The target was the TnpV protein from Eubacterium.

Target sequence: MNITYSQQGDYLLPDLTVPEEMPMPQGRYASLRKTYLMQHHYGLYLNLLTQGKLNAHLTEIQETASRRMAQIIRQMMEIEDVSETLKANNPMKWTGLVNNIQRGAEEQILQELIYN

Starting binder sequence: DKLLDEVEKEVDKLDDSGNDEATINVVDKMTGGVALKKFSEKHGLSKEELEFMRKNFIKLVRQYFKKSGDKEREKEMIKKINKAFDEVIASQ

Folding the sequences together gives this model.
């Protein structure tokens, strides 16, 4: 699955075609990271903010998360054999696999990059 | 907890563009009275996190007063910062 974004760094839903990418929400991971820092690491949040480094940190998180999200989804679609042929022959199974792959990829990104 | 709310309001006004005067005002208010103690209790700050904040506040003060050359205000604020953090850490 290829995920295409028309505005990177803000929340957009990915376009899904095989192999077309869904638009992902730009800034979603940046927003989640900011909230996590404010709730669980406020000292770090304050230091980044007062140093003028908060936006740079959040931008790096967003860009890295978005890139790795697309990479994980592509890899899992290859493993699960998600294709245009499957979409044409069994659209319900195709949709289920795509949704499950997206959920699993996001869970991995949240654990690795956002909630730490 | 009017004091803590006032400090956090000033933090919320900060943006990443680096308004140096607003940032120094936050440092000054946070290290005044019991503000840091209340802030630390609200957010559950560890000794390690408090030392991290101390280093950051001192850096900000040095950067700000380097522009004006006001070494007396710089020394005064650094002393105030160290006193506030010493008191909070000692009370843990």
């Amino acid at each position: 699955m290829n995920i295409t974004y028309s505005q990177q760094g803000d929340y957009l839903l990915p376009d899904l075609t095989v192999p077309e990418e869904m638009p992902m929400p730009q800034g979603r991971y940046a927003s989640l990271r900011k909230t996590y820092l404010m709730q669980h690491h406020y000292g770090l949040y304050l230091n980044l903010l007062t140093q003028g480094k908060l936006n740079a940190h959040l931008t790096e998180i967003q860009e890295t998360a978005s890139r790795r999200m697309a990479q994980i989804i592509r890899q899992m679609m290859e493993i699960e054999d998600v294709s245009e042929t499957l979409k044409a022959n069994n659209p319900m199974k195709w949709t289920g696999l795509v949704n499950n792959i997206q959920r699993g990829a996001e869970e991995q990104i949240l654990q690795e990059l956002i909630y730490n | 907890d009017k004091l803590l709310d006032e400090v956090e309001k000033e933090v919320d006004k900060l943006d990443d563009s680096g308004n140096d005067e607003a940032t120094i005002n936050v440092v000054d208010k946070m290290t005044g009275g019991v503000a840091l103690k209340k802030f630390s209790e609200k957010h559950g700050l560890s000794k390690e996190e408090l030392e991290f904040m101390r280093k950051n506040f001192i850096k900000l003060v040095r950067q700000y007063f380097k522009k004006s050359g006001d070494k007396e205000r710089e020394k005064e604020m650094i002393k105030k910062i160290n006193k506030a953090f010493d008191e909070v850490i000692a009370s843990q």

All structures and outcomes described here were computed, and none was confirmed by experiment.

The first design, F52I/N56E/F57V, altered the binder's fourth helix. Phe52 had rested against target Leu44 and Asn47, Asn56 had hydrogen-bonded to target Asn47, Thr50 and Gln51, and Phe57 had lain against target Leu46. The design was predicted to bind much more weakly than the starting binder, which remained the current lead. No reliable binding geometry emerged. Loss of the aromatic rings and of the neutral amide could each have contributed.

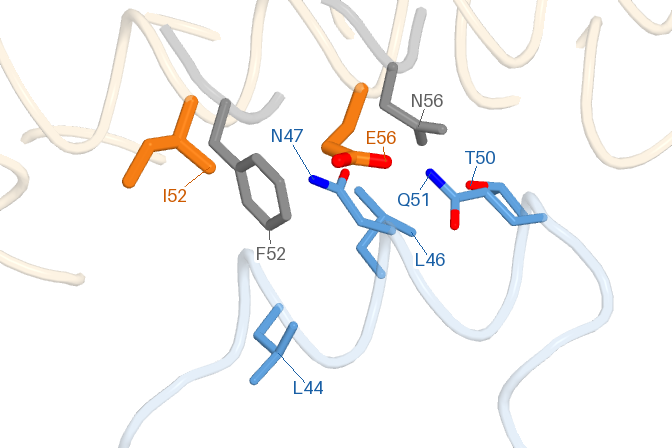
N56E and F52I on the earlier pose near target Leu44, Asn47, Thr50 and Gln51, with old side chains gray, new ones orange and target residues blue. Only one of the repeated predictions is pictured each time, with dashes for its possible hydrogen bonds; some don't hold up in repeat predictions, and the text doesn't count them.

D16P/N56T/F57H changed Asn56 and Phe57 again, along with binder Asp16, which had hydrogen-bonded to the backbone of target Lys53, Leu54 and Asn55. It came out far behind in the prediction, with no dependable pose. Proline cannot supply those bonds, threonine has less reach than asparagine, and histidine is more polar than phenylalanine, so there were several possible causes.

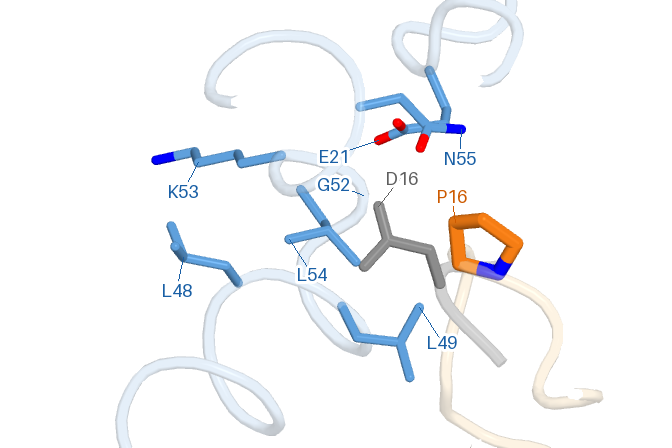
D16P beside target Gly52, Lys53, Leu54 and Asn55.

V11L lengthened a side chain in the binder's first helix that had touched target Leu46. This mutation alone was predicted to impair binding severely, and the complex could not be placed with confidence. Since both residues are hydrophobic, shape was the likelier problem: leucine may not have fitted the space that valine occupied.

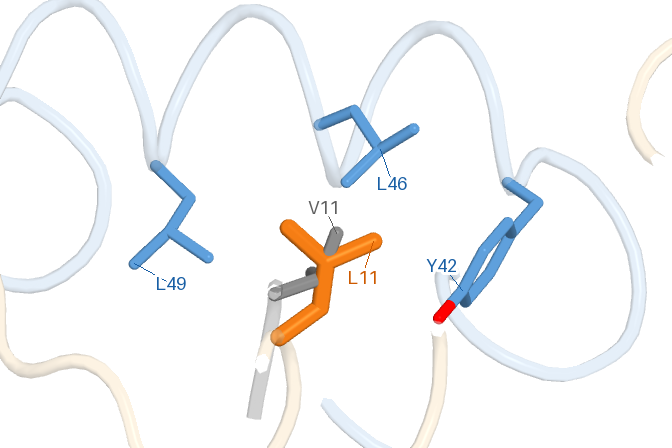
V11L with target Tyr42, Leu46 and Leu49.

D16E/N56H/L60E replaced the hydrogen-bonding binder residues Asp16 and Asn56, together with Leu60, which had leaned on target Thr50. Predicted binding was much weaker, and the pose was uncertain. The first two mutations may have displaced polar groups from their partners, while the third put a charge where a nonpolar contact had been.

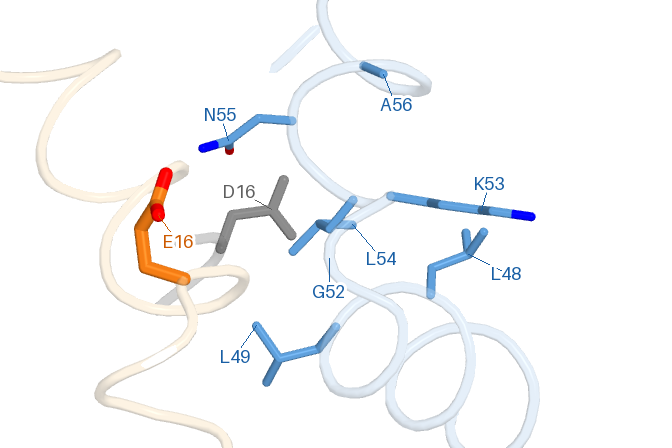
D16E on the earlier pose, near target Gly52, Lys53, Leu54 and Asn55.

D15E added a methylene group to binder Asp15, which had only grazed target Leu49. The design was predicted to bind more tightly and became the current lead. Glu15 formed a salt bridge with target Lys34, hydrogen-bonded to Tyr45 and lay against Leu49, suggesting that the extra length brought the same charge within reach of its partners. Binder Leu14 also gained contact with target Thr50. These gains apparently outweighed the loosening of binder Val11 from target Leu46, and of binder Asp16 from target Gly52 and Lys53.

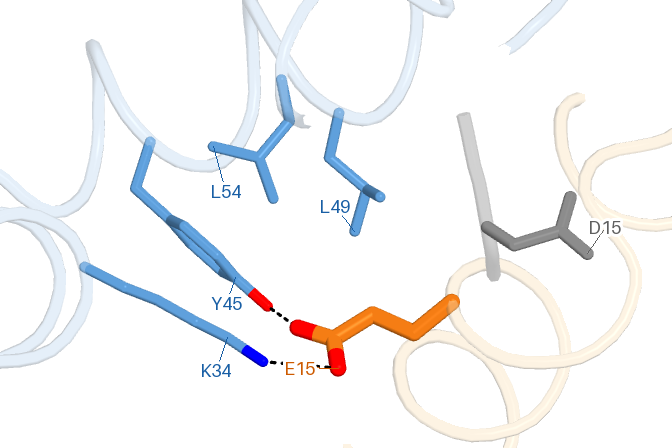
D15E with target Lys34, Tyr45 and Leu49, the old binder superposed on the new pose.

L14I/F57Y modified binder Leu14, which had covered target Leu49 and Thr50, and Phe57, the partner of target Leu46. The pair was predicted to weaken binding relative to the current lead. Ile14 kept Leu49 but lost Thr50, Tyr57 scarcely reached Leu46, and binder Lys59 came near the like charge of target Lys53. Poorer nonpolar packing and some repulsion were plausible causes.

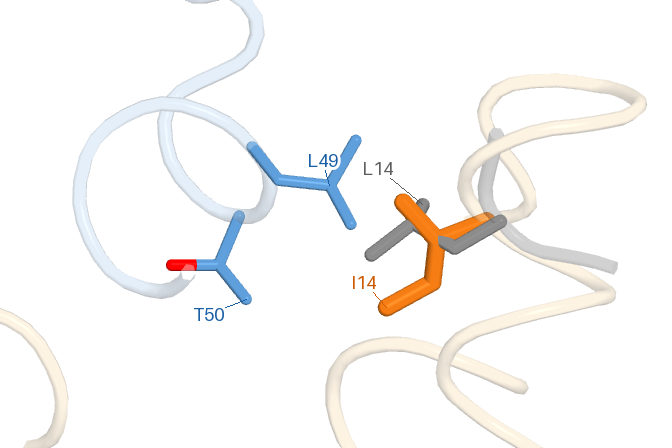
L14I against target Leu49 and Thr50.

F57V, now on its own, removed the binder ring that had met target Leu46. The design came out behind in the prediction and lacked a trustworthy pose. Valine was probably too short to fill the gap. Together with the histidine and tyrosine variants, this suggested a preference for a large, wholly nonpolar side chain.

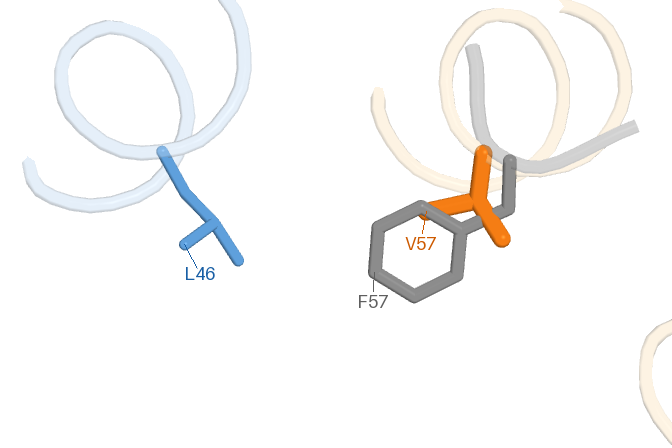
F57V on the earlier pose, opposite target Leu46.

E15P/T23V replaced binder Glu15, with its bonds to target Lys34 and Tyr45, and Thr23, a second-helix residue touching target Thr50. The prediction was for much weaker binding, without a settled pose. Proline removes the carboxylate and can distort a helix, making it the more obvious suspect, although the loss of the Thr23 hydroxyl was not tested separately.

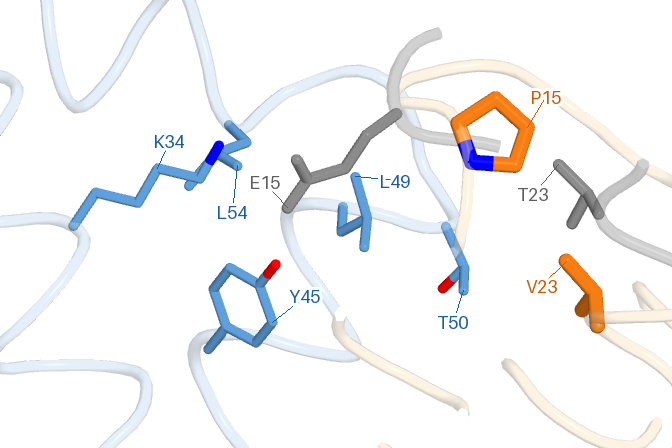
E15P and T23V near target Lys34, Tyr45, Leu49 and Thr50.

V11K/M30F/N56R introduced larger side chains at binder Val11 and Met30, both then in light contact with target Leu46, and at Asn56, which had bonded to target Asn47, Thr50 and Gln51. These mutations were predicted to impair binding greatly, and no convincing complex formed. Lysine would have brought charge to a hydrophobic patch, and arginine may have overshot the partners of asparagine.

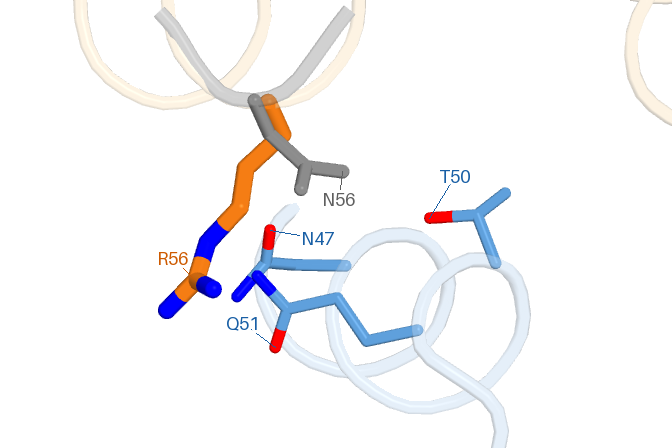
N56R on the earlier pose, facing target Asn47, Thr50 and Gln51.

In V11S/H43F, the binder exchanged Val11, which had brushed target Tyr42, Tyr45, Leu46 and Leu49, and His43, which had rested on Tyr42 from the third helix. The design fell far behind in the prediction, its placement unresolved. Serine offers little to such nonpolar neighbors, and phenylalanine lacks the polar nitrogens of histidine, but their effects could not be separated.

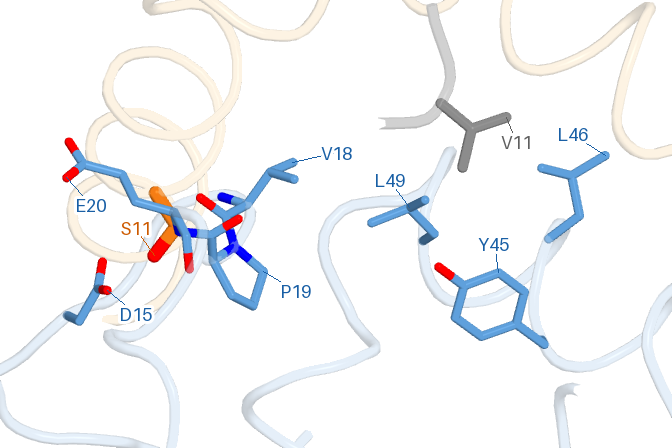
V11S on the earlier pose, with target Tyr45, Leu46 and Leu49 among the residues drawn.

V11I/L14A/L60K changed binder Val11 along with Leu14, which had touched target Leu49 and Thr50, and Leu60, which had also touched Thr50. It was predicted to bind much more weakly and gave no reliable pose. Shrinking one leucine and charging the other probably stripped nonpolar cover from this part of the target helix.

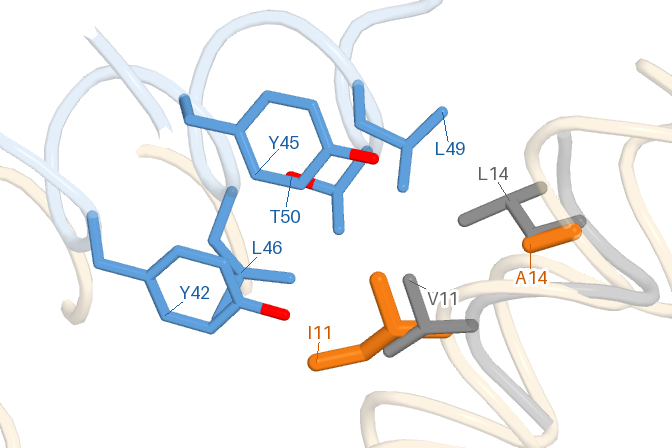
V11I and L14A near target Tyr42, Leu46, Leu49 and Thr50.

T23D/E48K altered binder Thr23, the neighbor of target Thr50, and reversed the charge of Glu48, which had made no lasting target contact. Binding was predicted to weaken sharply, and the arrangement of the chains was uncertain. Aspartate may have been costly to bury against Thr50, though an indirect effect of Lys48 remained possible.

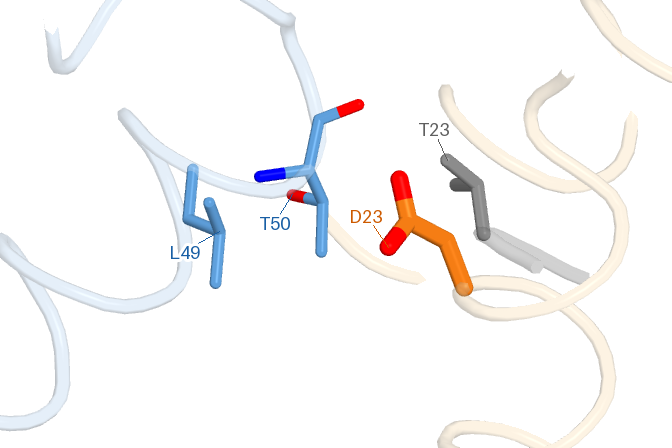
T23D on the earlier pose, beside target Leu49 and Thr50.

T23D/H43N paired the same mutation at binder Thr23 with replacement of the His43 ring that had lain on target Tyr42. This design also came out far behind in the prediction, with no credible pose. The recurrence of T23D added to the suspicion that charge was unwelcome there, but losing the ring could also have mattered.

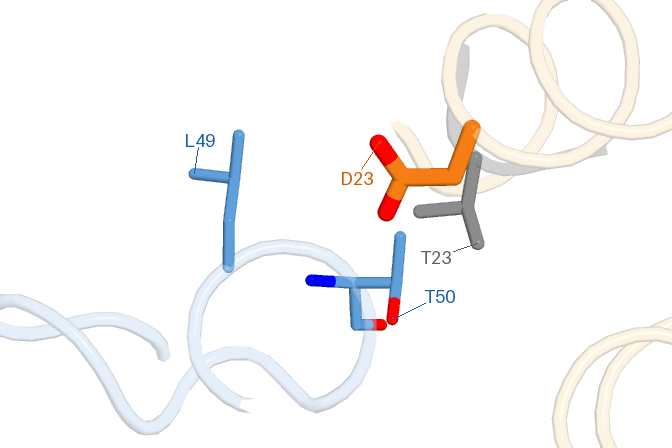
T23D from the T23D/H43N design on the earlier pose, near target Leu49 and Thr50.

V11L/E15Y enlarged binder Val11, at the fringe of target Leu46, and replaced Glu15, the partner of target Lys34 and Tyr45. Much weaker binding was predicted, and the pose was doubtful. Tyrosine cannot form the salt bridge, and V11L had already been unfavorable alone, so either might have sufficed.

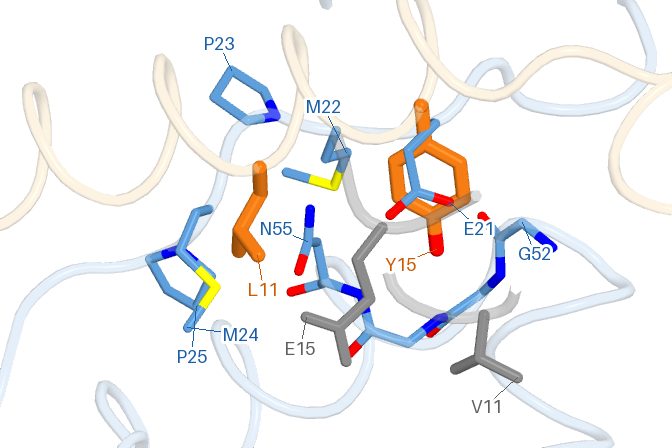
E15Y and V11L on the earlier pose, with target Glu21 to Pro25 and Gly52 to Asn55.

F39Y/L45I added a hydroxyl to binder Phe39, which had lain against target Tyr42, and reshaped the loop residue Leu45, which had just skimmed target Gly43. The mutations were predicted to strengthen binding, and both were carried into the current lead. Tyr39 kept the ring contact and added a hydrogen bond to Tyr42, while Ile45 packed against the same residue. Binder Met30 also settled onto target Leu46, and binder Glu49 touched target His41 and bonded to the Gly43 backbone. A closer fit around Tyr42 probably explained the gain, though neither mutation could be credited alone.

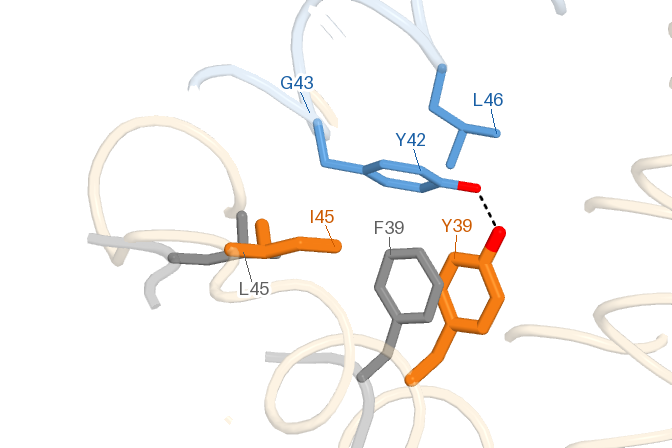
F39Y and L45I around target Tyr42, Gly43 and Leu46.

M53N/L60I replaced binder Met53, which had covered target Gly43, and Leu60, which had met target Thr50. The design was predicted to bind far more weakly than the current lead and had no dependable pose. Isoleucine branches nearer the backbone and may have fitted Thr50 poorly; the contribution of Asn53 was unclear.

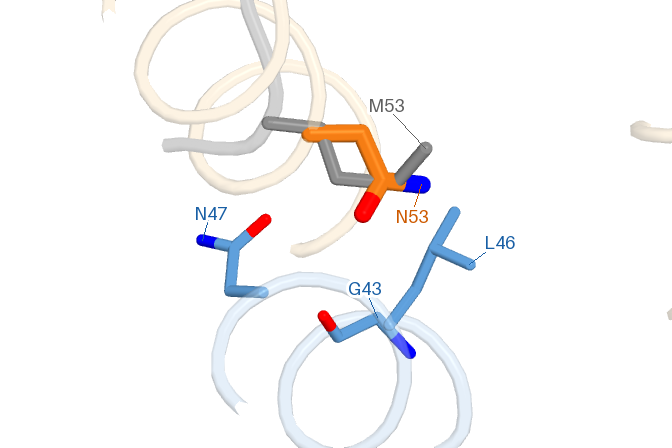
M53N on the earlier pose, near target Gly43, Leu46 and Asn47.

V11L/S40A/M53N changed binder Val11, by then back against target Leu46, Ser40, which had no persistent target contact, and Met53, over target Gly43. It was predicted to impair binding markedly. The binder adopted a different pose, with Leu11 glancing off target Arg33, His57 and Asn116, Asn53 bonded to target Tyr42, and Ala40 still without a steady partner. The earlier results made V11L the likeliest cause.

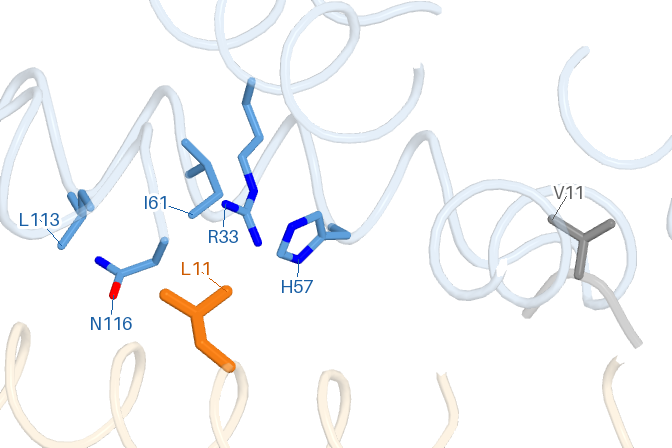
V11L near target Arg33, His57 and Asn116, the old binder superposed on the new pose.

N56Y exchanged only the binder amide that had hydrogen-bonded to target Asn47, Thr50 and Gln51. Predicted binding weakened greatly, and no reliable complex was obtained. A bulky ring presumably could not reproduce the compact donor and acceptor arrangement of asparagine, an explanation consistent with the glutamate, threonine, histidine and arginine variants.

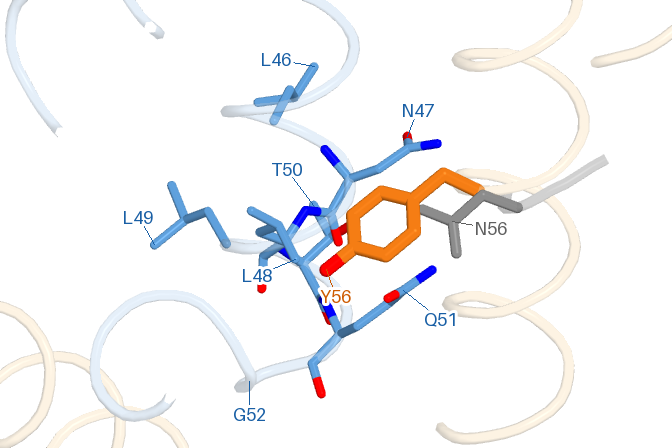
N56Y on the earlier pose, facing target Asn47, Thr50 and Gln51.

L3E/F52S/M53N changed binder Leu3, which had no steady target contact, Phe52, whose backbone had bonded to target Asn47, and Met53, which had rested on target Gly43. The design came out ahead in the prediction and became the current lead. Ser52 and Asn53 both hydrogen-bonded to Asn47, Asn53 also bonded to the Gly43 backbone, and Glu3 found no stable partner. Small polar side chains apparently suited this polar patch. Since M53N had also appeared in two unfavorable designs, its value may have depended on the accompanying mutations, perhaps on room freed by F52S.

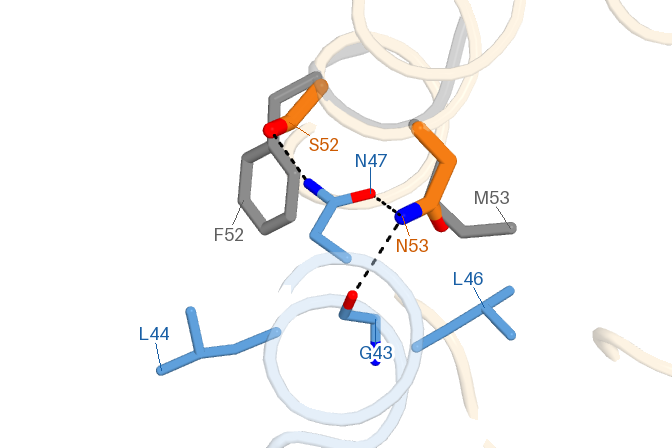
M53N and F52S with target Gly43, Leu44, Leu46 and Asn47.

This design, carrying L3E/D15E/F39Y/L45I/F52S/M53N, was the best overall. It was predicted to bind much more tightly than the starting binder, and its interface was modelled with confidence.

Final binder sequence: DKELDEVEKEVDKLEDSGNDEATINVVDKMTGGVALKKYSEKHGISKEELESNRKNFIKLVRQYFKKSGDKEREKEMIKKINKAFDEVIASQ

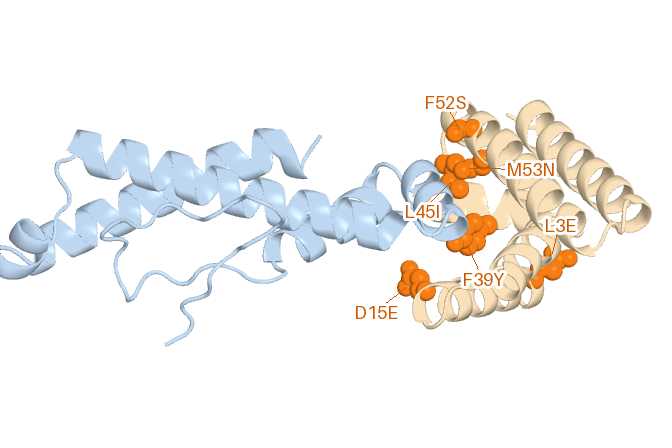
The whole final complex, with the target pale blue, the binder pale orange and side chains that differ from the start as orange spheres.

Taken together, the predictions favored a binder that matched the mixed nonpolar and polar face of the target helix from Tyr42 to Gln51. They favored nonpolar cover for target Leu46 from binder Phe57 and Met30, and for target Leu49 and Thr50 from Leu14, with Leu60 and the uncharged Thr23 also meeting Thr50. Target Tyr42 was best served by binder Tyr39, His43 and Ile45, which combined packing with a hydrogen bond. Among polar positions, the preference was for glutamate at binder position 15, long enough to reach target Lys34 and Tyr45, and asparagine at 56 for target Asn47, Thr50 and Gln51. Binder Ser52, Asn53 and Glu49 completed the bonding around target Asn47 and Gly43.

The clearest mutations to avoid, each unfavorable alone in the predictions, were leucine at binder position 11, tyrosine at 56 and valine at 57. Combined mutations argued more tentatively against proline at 15 or 16, charge at 11, 23 or 60, and replacement of Leu14 or His43.